# Substitutions in a nanobody against the chaperone NapD

The target, NapD from Vibrionaceae: MNEYHVSSLVVHAAAEQIESVTSEIEKIPGAEVPASSEVGKLVVVIEGESRGGLLDKFEQIKALPGVLAATLVFHQVEEEEPDNALEGVGQ

The starting nanobody (VHH): QLQLVESGGGLVQAGGSMRLSCAASGFIGFHLMGWHRQAPGKQRELVAKIFIEVTDYDDSVKGRFTISRDNTKNTVYLQMNSLKVEDTAVYYCAAVERVYGRSFQYWGQGTQVTVSS

This is the structural model for those sequences.
Amino acid sequence: MNEYHVSSLVVHAAAEQIESVTSEIEKIPGAEVPASSEVGKLVVVIEGESRGGLLDKFEQIKALPGVLAATLVFHQVEEEEPDNALEGVGQ
Amino acid sequence: QLQLVESGGGLVQAGGSMRLSCAASGFIGFHLMGWHRQAPGKQRELVAKIFIEVTDYDDSVKGRFTISRDNTKNTVYLQMNSLKVEDTAVYYCAAVERVYGRSFQYWGQGTQVTVSS
């Protein structure tokens, strides 16, 4: 039974670095920025197959240049993916 | 399935104010919530969104509209100030639910806002 982890973070970036921080976060596999504000608050969603992997991504985000703070707001664990197309894709 | 019901629309004079409400059937504190509008003859467009505590606005409403949320009432609001005739539209509440990296969007039925000169 596979576990799937999703966490939502609030990240505060320096205002002049919002775009660069967003770009760097979106390079991290399983991370995205679905919302951001002009004052430098970003919502970041990270996901992956293990708690340890998410913690690594969280620490990586905290260490990015321009990140002033990062707070875990929500964490969800799901036991099954509803989309099993990965084995059918052959990738 | 999350259900969304808008209210608060109506007729208002240009320069006036109006507050829309979107009541949700369940907890929305961790959903991306948004207000969209569709003017006659135009496509539906995003007006404002809120995710957790983060808000963002279309340039056409920035400084005049404020999105907010009351998690104890499972309700999202749109405060509209300094209304203009071009704000006339049907306003829709939307919620985005994320499941296994996929996004699903839910819509309310809309509330009419009419701004007269």
């Amino acid at each position: 039974m596979n576990e799937y982890h999703v966490s939502s973070l609030v990240v505060h970036a320096a205002a002049e670095q919002i775009e660069s921080v967003t770009s760097e976060i979106e390079k991290i596999p399983g991370a995205e920025v679905p919302a951001s504000s002009e004052v430098g608050k970003l919502v970041v969603v990270i996901e992956g197959e293990s708690r340890g992997g998410l913690l690594d991504k969280f620490e990586q985000i905290k260490a990015l240049p321009g990140v002033l703070a990062a707070t875990l707001v929500f964490h969800q664990v799901e036991e099954e993916e509803p989309d099993n197309a990965l084995e059918g894709v052959g990738q | 399935q999350l259900q969304l019901v808008e209210s608060g629309g109506g007729l208002v004079q240009a320069g006036g104010s109006m507050r829309l409400s979107c009541a949700a059937s369940g907890f929305i504190g961790f959903h991306l919530m948004g207000w969209h509008r569709q003017a006659p003859g135009k496509q539906r467009e995003l007006v404002a969104k809120i995710f957790i505590e983060v808000t963002d606005y279309d340039d056409s409403v920035k400084g005049r509209f404020t999105i907010s949320r009351d998690n104890t009432k499972n309700t999202v609001y749109l405060q509209m100030n300094s209304l203009k005739v071009e704000d006339t539209a049907v306003y829709y509440c939307a919620a985005v639910e994320r499941v296994y990296g996929r996004s699903f969007q839910y819509w309310g039925q809309g509330t009419q806002v009419t701004v007269s000169s």

The site lay across the target's β-strands and adjoining loops. The binder's F30, in CDR1, and F51, I52 and V54, in CDR2, covered a nonpolar patch that included target V10, P34, A35, V43, V45, V73 and F74. Around it, binder E53 formed a salt bridge with target K41, binder K62 with target E38, and binder R98 with target E32 and E47. In CDR3, Y100 lay against target Y4 and the acidic tail.

All structures and binding effects described here were predicted by computation, not measured. Residues are numbered sequentially along each chain, without an antibody numbering scheme.

## L32E and F104Y

The first trial combined L32E in CDR1 with F104Y in CDR3 and gave a predicted gain over the start. Binder residue 32 only grazed target P34 before and after, and residue 104 had no lasting contact. Elsewhere, binder K49, R98 and Y100 settled against target A35, P34 and E47, respectively, while R98 lost its salt bridge to target E47 and Y100 left target E80. Neither substitution could be credited alone, and both were carried forward.

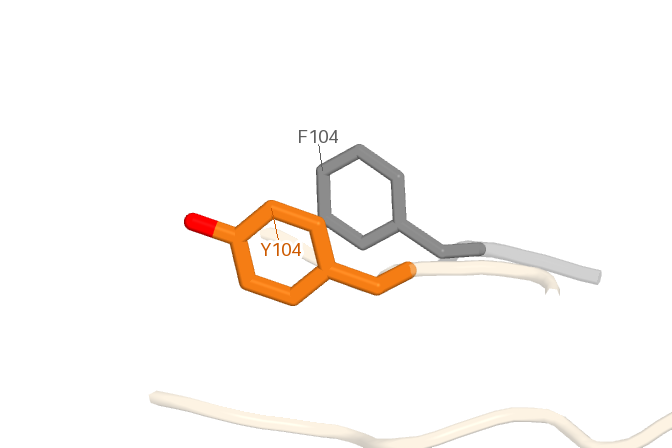
F104Y, with the old side chain in gray and the new in orange; target residues, blue in these close-ups, are here too distant to be drawn. Throughout, dashed lines are the polar contacts of just the one model drawn; the text goes by what most predictions agree on, which may be fewer bonds.

## D56S

D56S in CDR2 made a better predicted binder and was kept. Both side chains merely brushed target S36, and binder K49 lost its packing against target A35, so the contacts did not explain the gain. Removing a negative charge may have suited this acidic target.

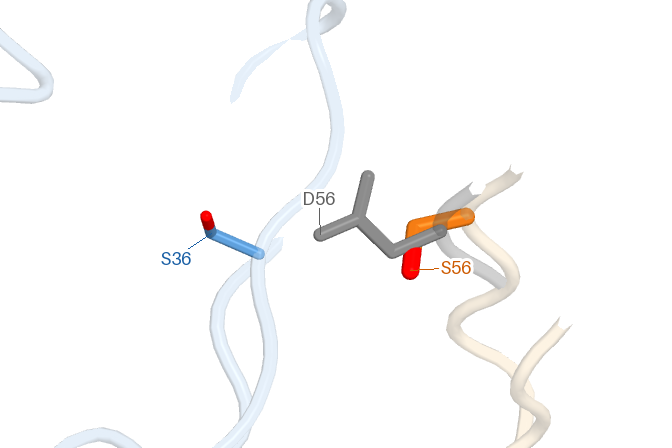
D56S beside target S36.

## F30Y

F30Y in CDR1 brought a predicted loss against the best design so far. Either ring rested on target F74, but binder Y100 lost its contacts with target E47 and G48 and its hydrogen bond to E49. The added hydroxyl may have fitted poorly beside the nonpolar patch.

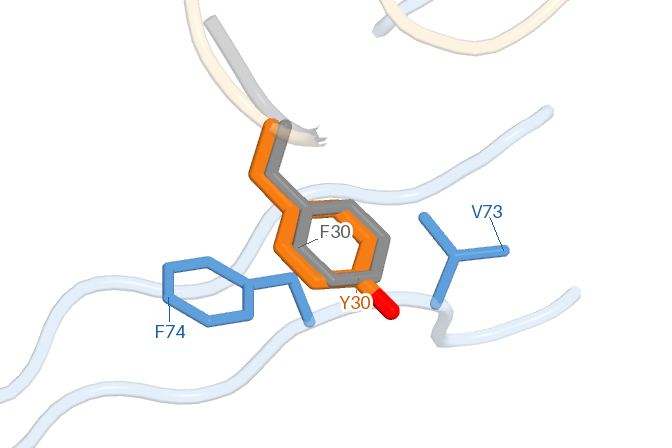
F30Y with target V73 and F74.

## F51M and Y100N

Pairing F51M in CDR2 with Y100N in CDR3 produced a much poorer predicted binder. Methionine retained target P34 and V43 but let go of A35 and V45. Asparagine abandoned target Y4 and E47 through E49 for E78 and E80 in the tail, and binder G101 lost its backbone hydrogen bond to target E47. The removal of either ring could have been responsible.

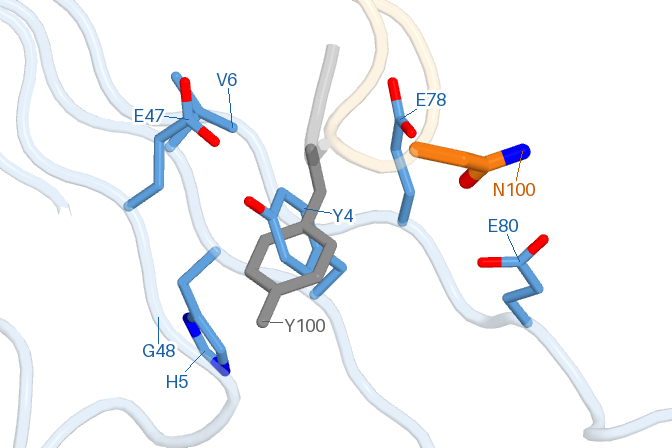
Y100N among target Y4, E47, G48, E78 and E80.

## F51L

On its own, F51L caused a large predicted loss. The phenylalanine had spanned target P34, A35, V43 and V45, whereas the leucine variant could not be placed reliably on the target. Since leucine is also nonpolar, the patch probably needed the breadth of a flat ring as well as hydrophobicity.

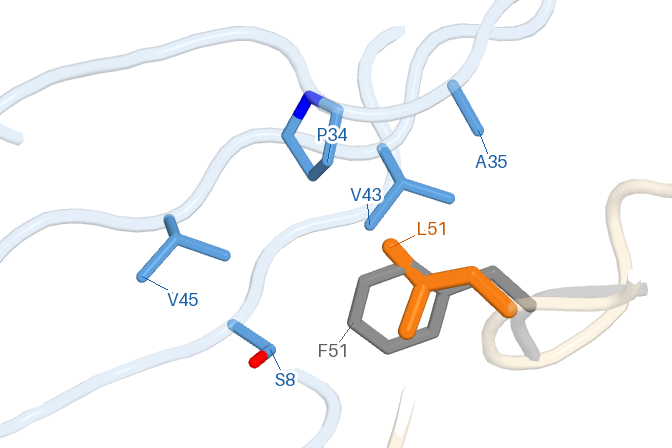
F51L with target S8, P34, A35, V43 and V45.

## F51L and V99Y

When F51L was joined by V99Y in CDR3, the predicted loss was again large. Binder V99 had made only glancing contact with target V6, E47, Q76 and E78, and the variant yielded no dependable complex. Tyrosine at 99 did not make up for leucine at 51, though its own effect remained unclear.

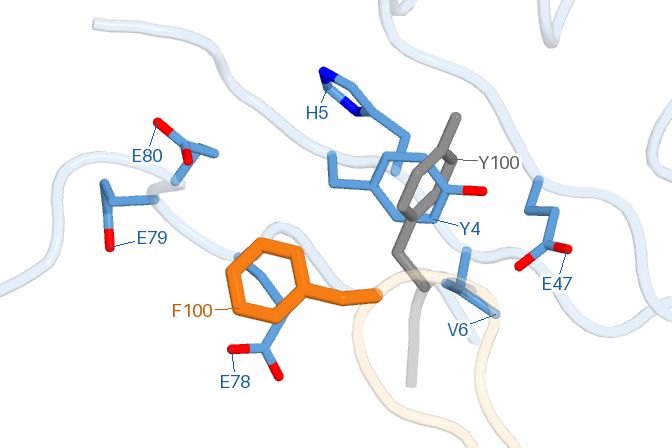
F51L in the double variant, near target P34, A35, V43 and V45.

## Y100F

Y100F made a far poorer predicted binder. In the best design so far, this CDR3 tyrosine lay against target Y4, E47, G48 and E49 and hydrogen-bonded to E49. Phenylalanine kept target Y4 but otherwise met only E78. The two side chains differ by just a hydroxyl, which suggested that its hydrogen bond held the ring in place.

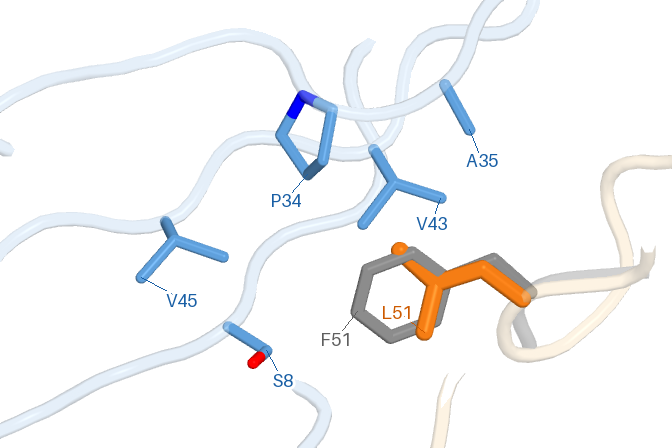
Y100F with target Y4, E47 and E78 through E80.

## T55A and R98T

Together, T55A in CDR2 and R98T in CDR3 led to a large predicted loss. Binder T55 had only skimmed target S36 and S37, while R98 had formed a salt bridge with target E32 and lain along P34 and V45. No trustworthy binding arrangement emerged for the variant. Losing arginine's charge and reach seemed the likelier cause, but neither substitution was tried alone.

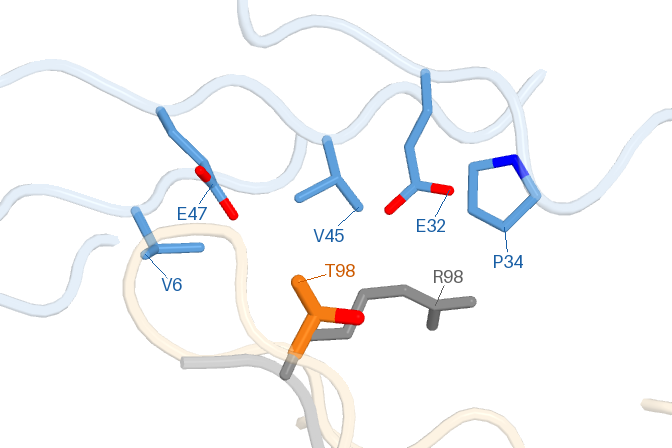
R98T, overlaid on the earlier design's pose, with target V6, E32, P34, V45 and E47.

## E32M

The binder substitution E32M, in CDR1, resulted in a steep predicted loss. Methionine pressed against target P34, which the glutamate had hardly reached. Binder R98 left that proline and regained its salt bridge to target E47, while binder Y100 moved from target E47 and G48 to E78. A nonpolar residue here may have crowded R98 and shifted CDR3, a reading consistent with the similar contacts seen with the starting leucine.

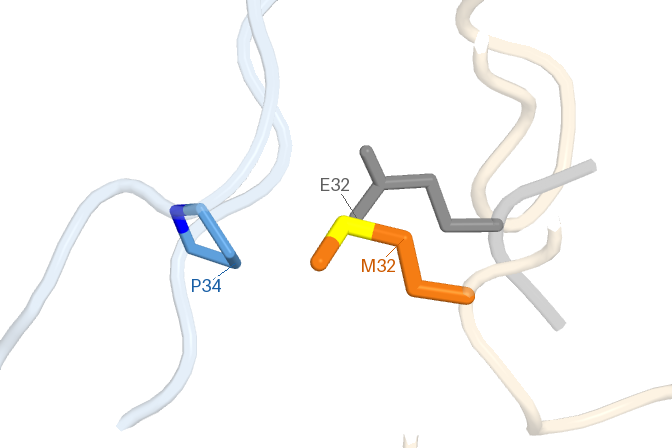
Binder E32M beside target P34.

## F51G

With F51G, the nanobody became a much poorer predicted binder. Glycine left no side chain to cover target P34, A35, V43 and V45, and the binder's position became uncertain. As with leucine, the result pointed to the ring as an anchor for CDR2.

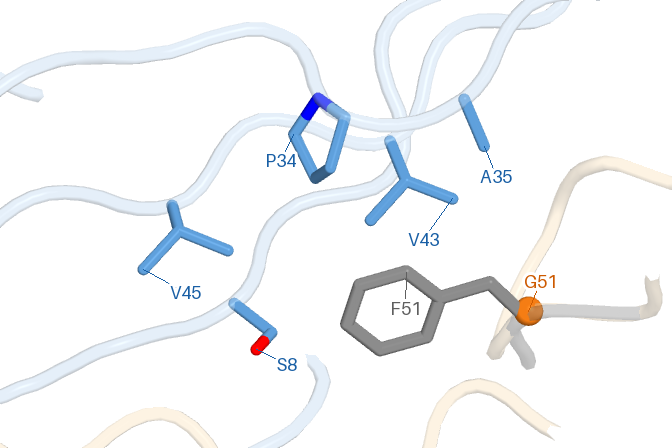
F51G, overlaid on the earlier design's pose, with target P34, A35, V43 and V45.

## F30W and Y100H

F30W in CDR1 and Y100H in CDR3 jointly gave a large predicted loss. Tryptophan preserved the contact with target F74. Histidine stayed on target Y4 but exchanged E47, G48 and E49 for E80 and L86. This resembled the shift with Y100F, although the bulkier residue at 30 may also have contributed.

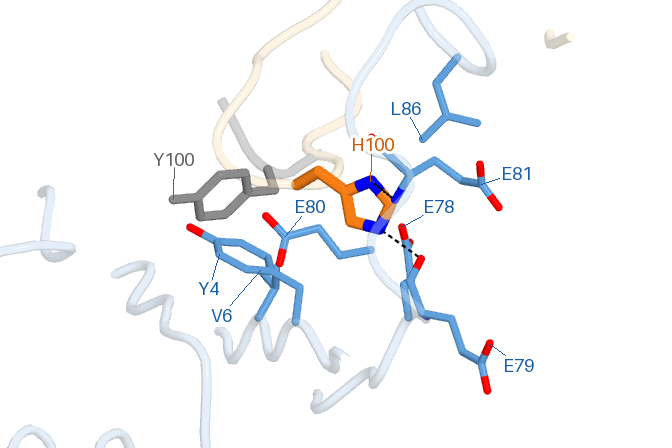
Y100H with target Y4, E78 through E81, and L86.

## V99I

V99I in CDR3 was a far poorer predicted binder than the best design so far. Valine's faint contacts with the target gave way to none that persisted, and neighbouring Y100 lost its hold on target E47, G48 and E49. An extra methylene group was apparently enough to disturb the loop that presented the tyrosine.

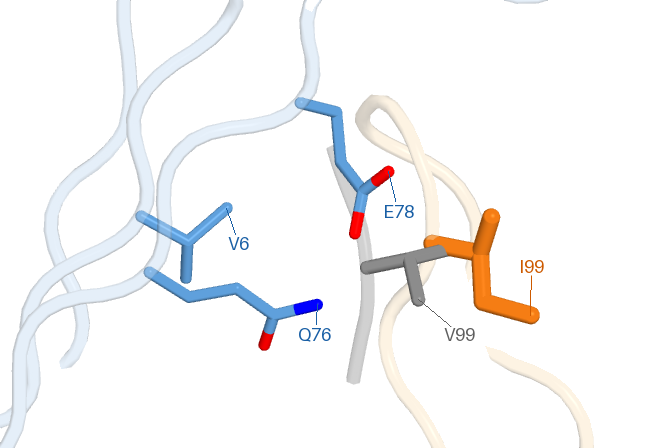
V99I near target V6, Q76 and E78.

## Y100V

For Y100V, the outcome was a large predicted loss. The variant had no reliable placement, so its contacts could not be compared. Short, nonpolar valine presumably could neither cover target Y4 as the ring had nor replace the hydrogen bond to target E49.

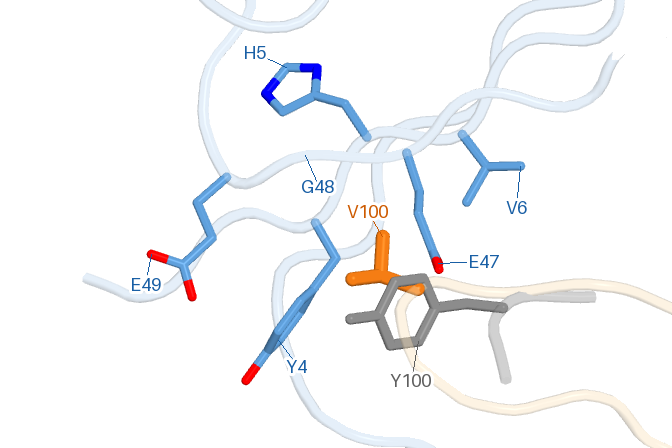
Y100V with target Y4, E47, G48 and E49.

## K49V

K49V in CDR2 yielded a much poorer predicted binder. Lysine had donated a hydrogen bond to the backbone of target P34, whereas valine made no stable contact. Binder F51 also lost target A35, binder R98 lost target P34, and binder Y100 drifted from target E47 to E79 and E80. The lysine's bond may have helped to align both CDR2 and CDR3 on the site.

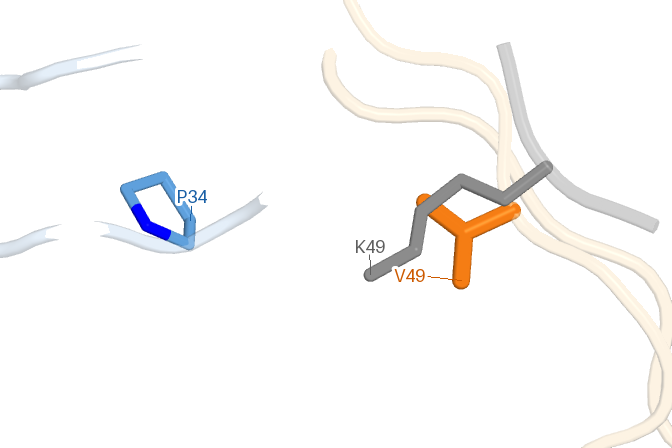
K49V beside target P34.

## I52F

I52F in CDR2 produced a predicted gain and was carried forward. Isoleucine had touched target V10 and V73. Phenylalanine gave up V10, kept V73 and reached target S8, V43 and F74. The larger, flatter side chain probably covered the strands more fully, with target F74 offering an aromatic partner.

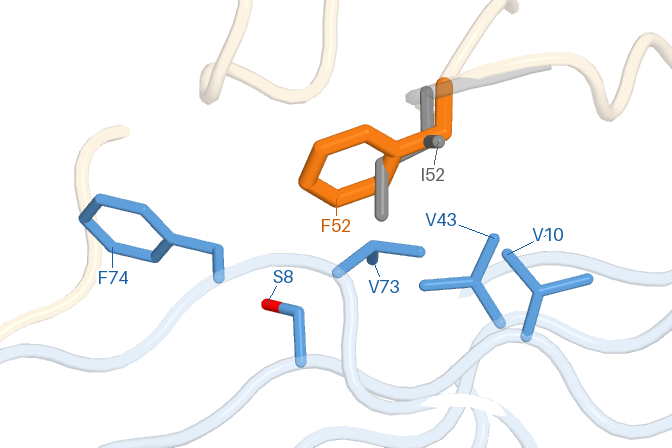
I52F with target S8, V10, V43, V73 and F74.

## F52L

F52L, made in that new design, brought a large predicted loss. Leucine met target V10, V43 and V73 but fell short of S8 and F74. Neither isoleucine nor leucine had matched phenylalanine, which supported the inference that ring shape and reach mattered here.

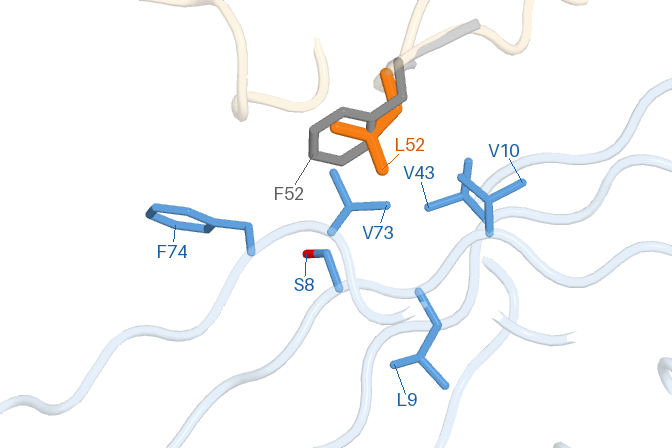
F52L with target S8, V10, V43, V73 and F74.

## The resulting design

The best design overall carried L32E, I52F, D56S and F104Y. It was a far better predicted binder than the start, and its interface was modelled with confidence.

Its sequence: QLQLVESGGGLVQAGGSMRLSCAASGFIGFHEMGWHRQAPGKQRELVAKIFFEVTSYDDSVKGRFTISRDNTKNTVYLQMNSLKVEDTAVYYCAAVERVYGRSYQYWGQGTQVTVSS

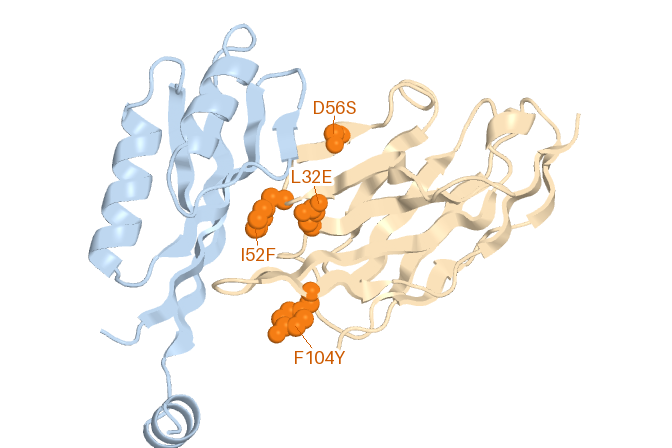
The whole final complex, with the target in pale blue, the binder in pale orange and side chains that differ from the start as orange spheres.

## What NapD wants from a binder

The predictions favored aromatic cover for the target's nonpolar strands, with phenylalanine at binder position 51 over target P34, A35, V43 and V45, and another at 52 reaching target V73 and F74. Binder F30 also met target F74 and was preferred to tyrosine. At binder position 100 they favored tyrosine, whose ring lay against target Y4 and whose hydroxyl appeared to secure it at target E49.

Around this core, the favored design kept long, positive side chains: binder K49 for the backbone of target P34, and binder R98 for target E32. Binder E53, V54, K62 and G101 also contributed contacts but were never varied. At the margins of the interface, serine was favored over aspartate at binder position 56, and glutamate over methionine at 32.

The predictions argued against replacing the rings at binder positions 51 and 52 with smaller side chains, removing the hydrogen-bond donors at 49 and 100, or enlarging V99. Even conservative substitutions at positions that hardly met the target could carry a large predicted cost, so the placement of Y100 was worth checking after any change.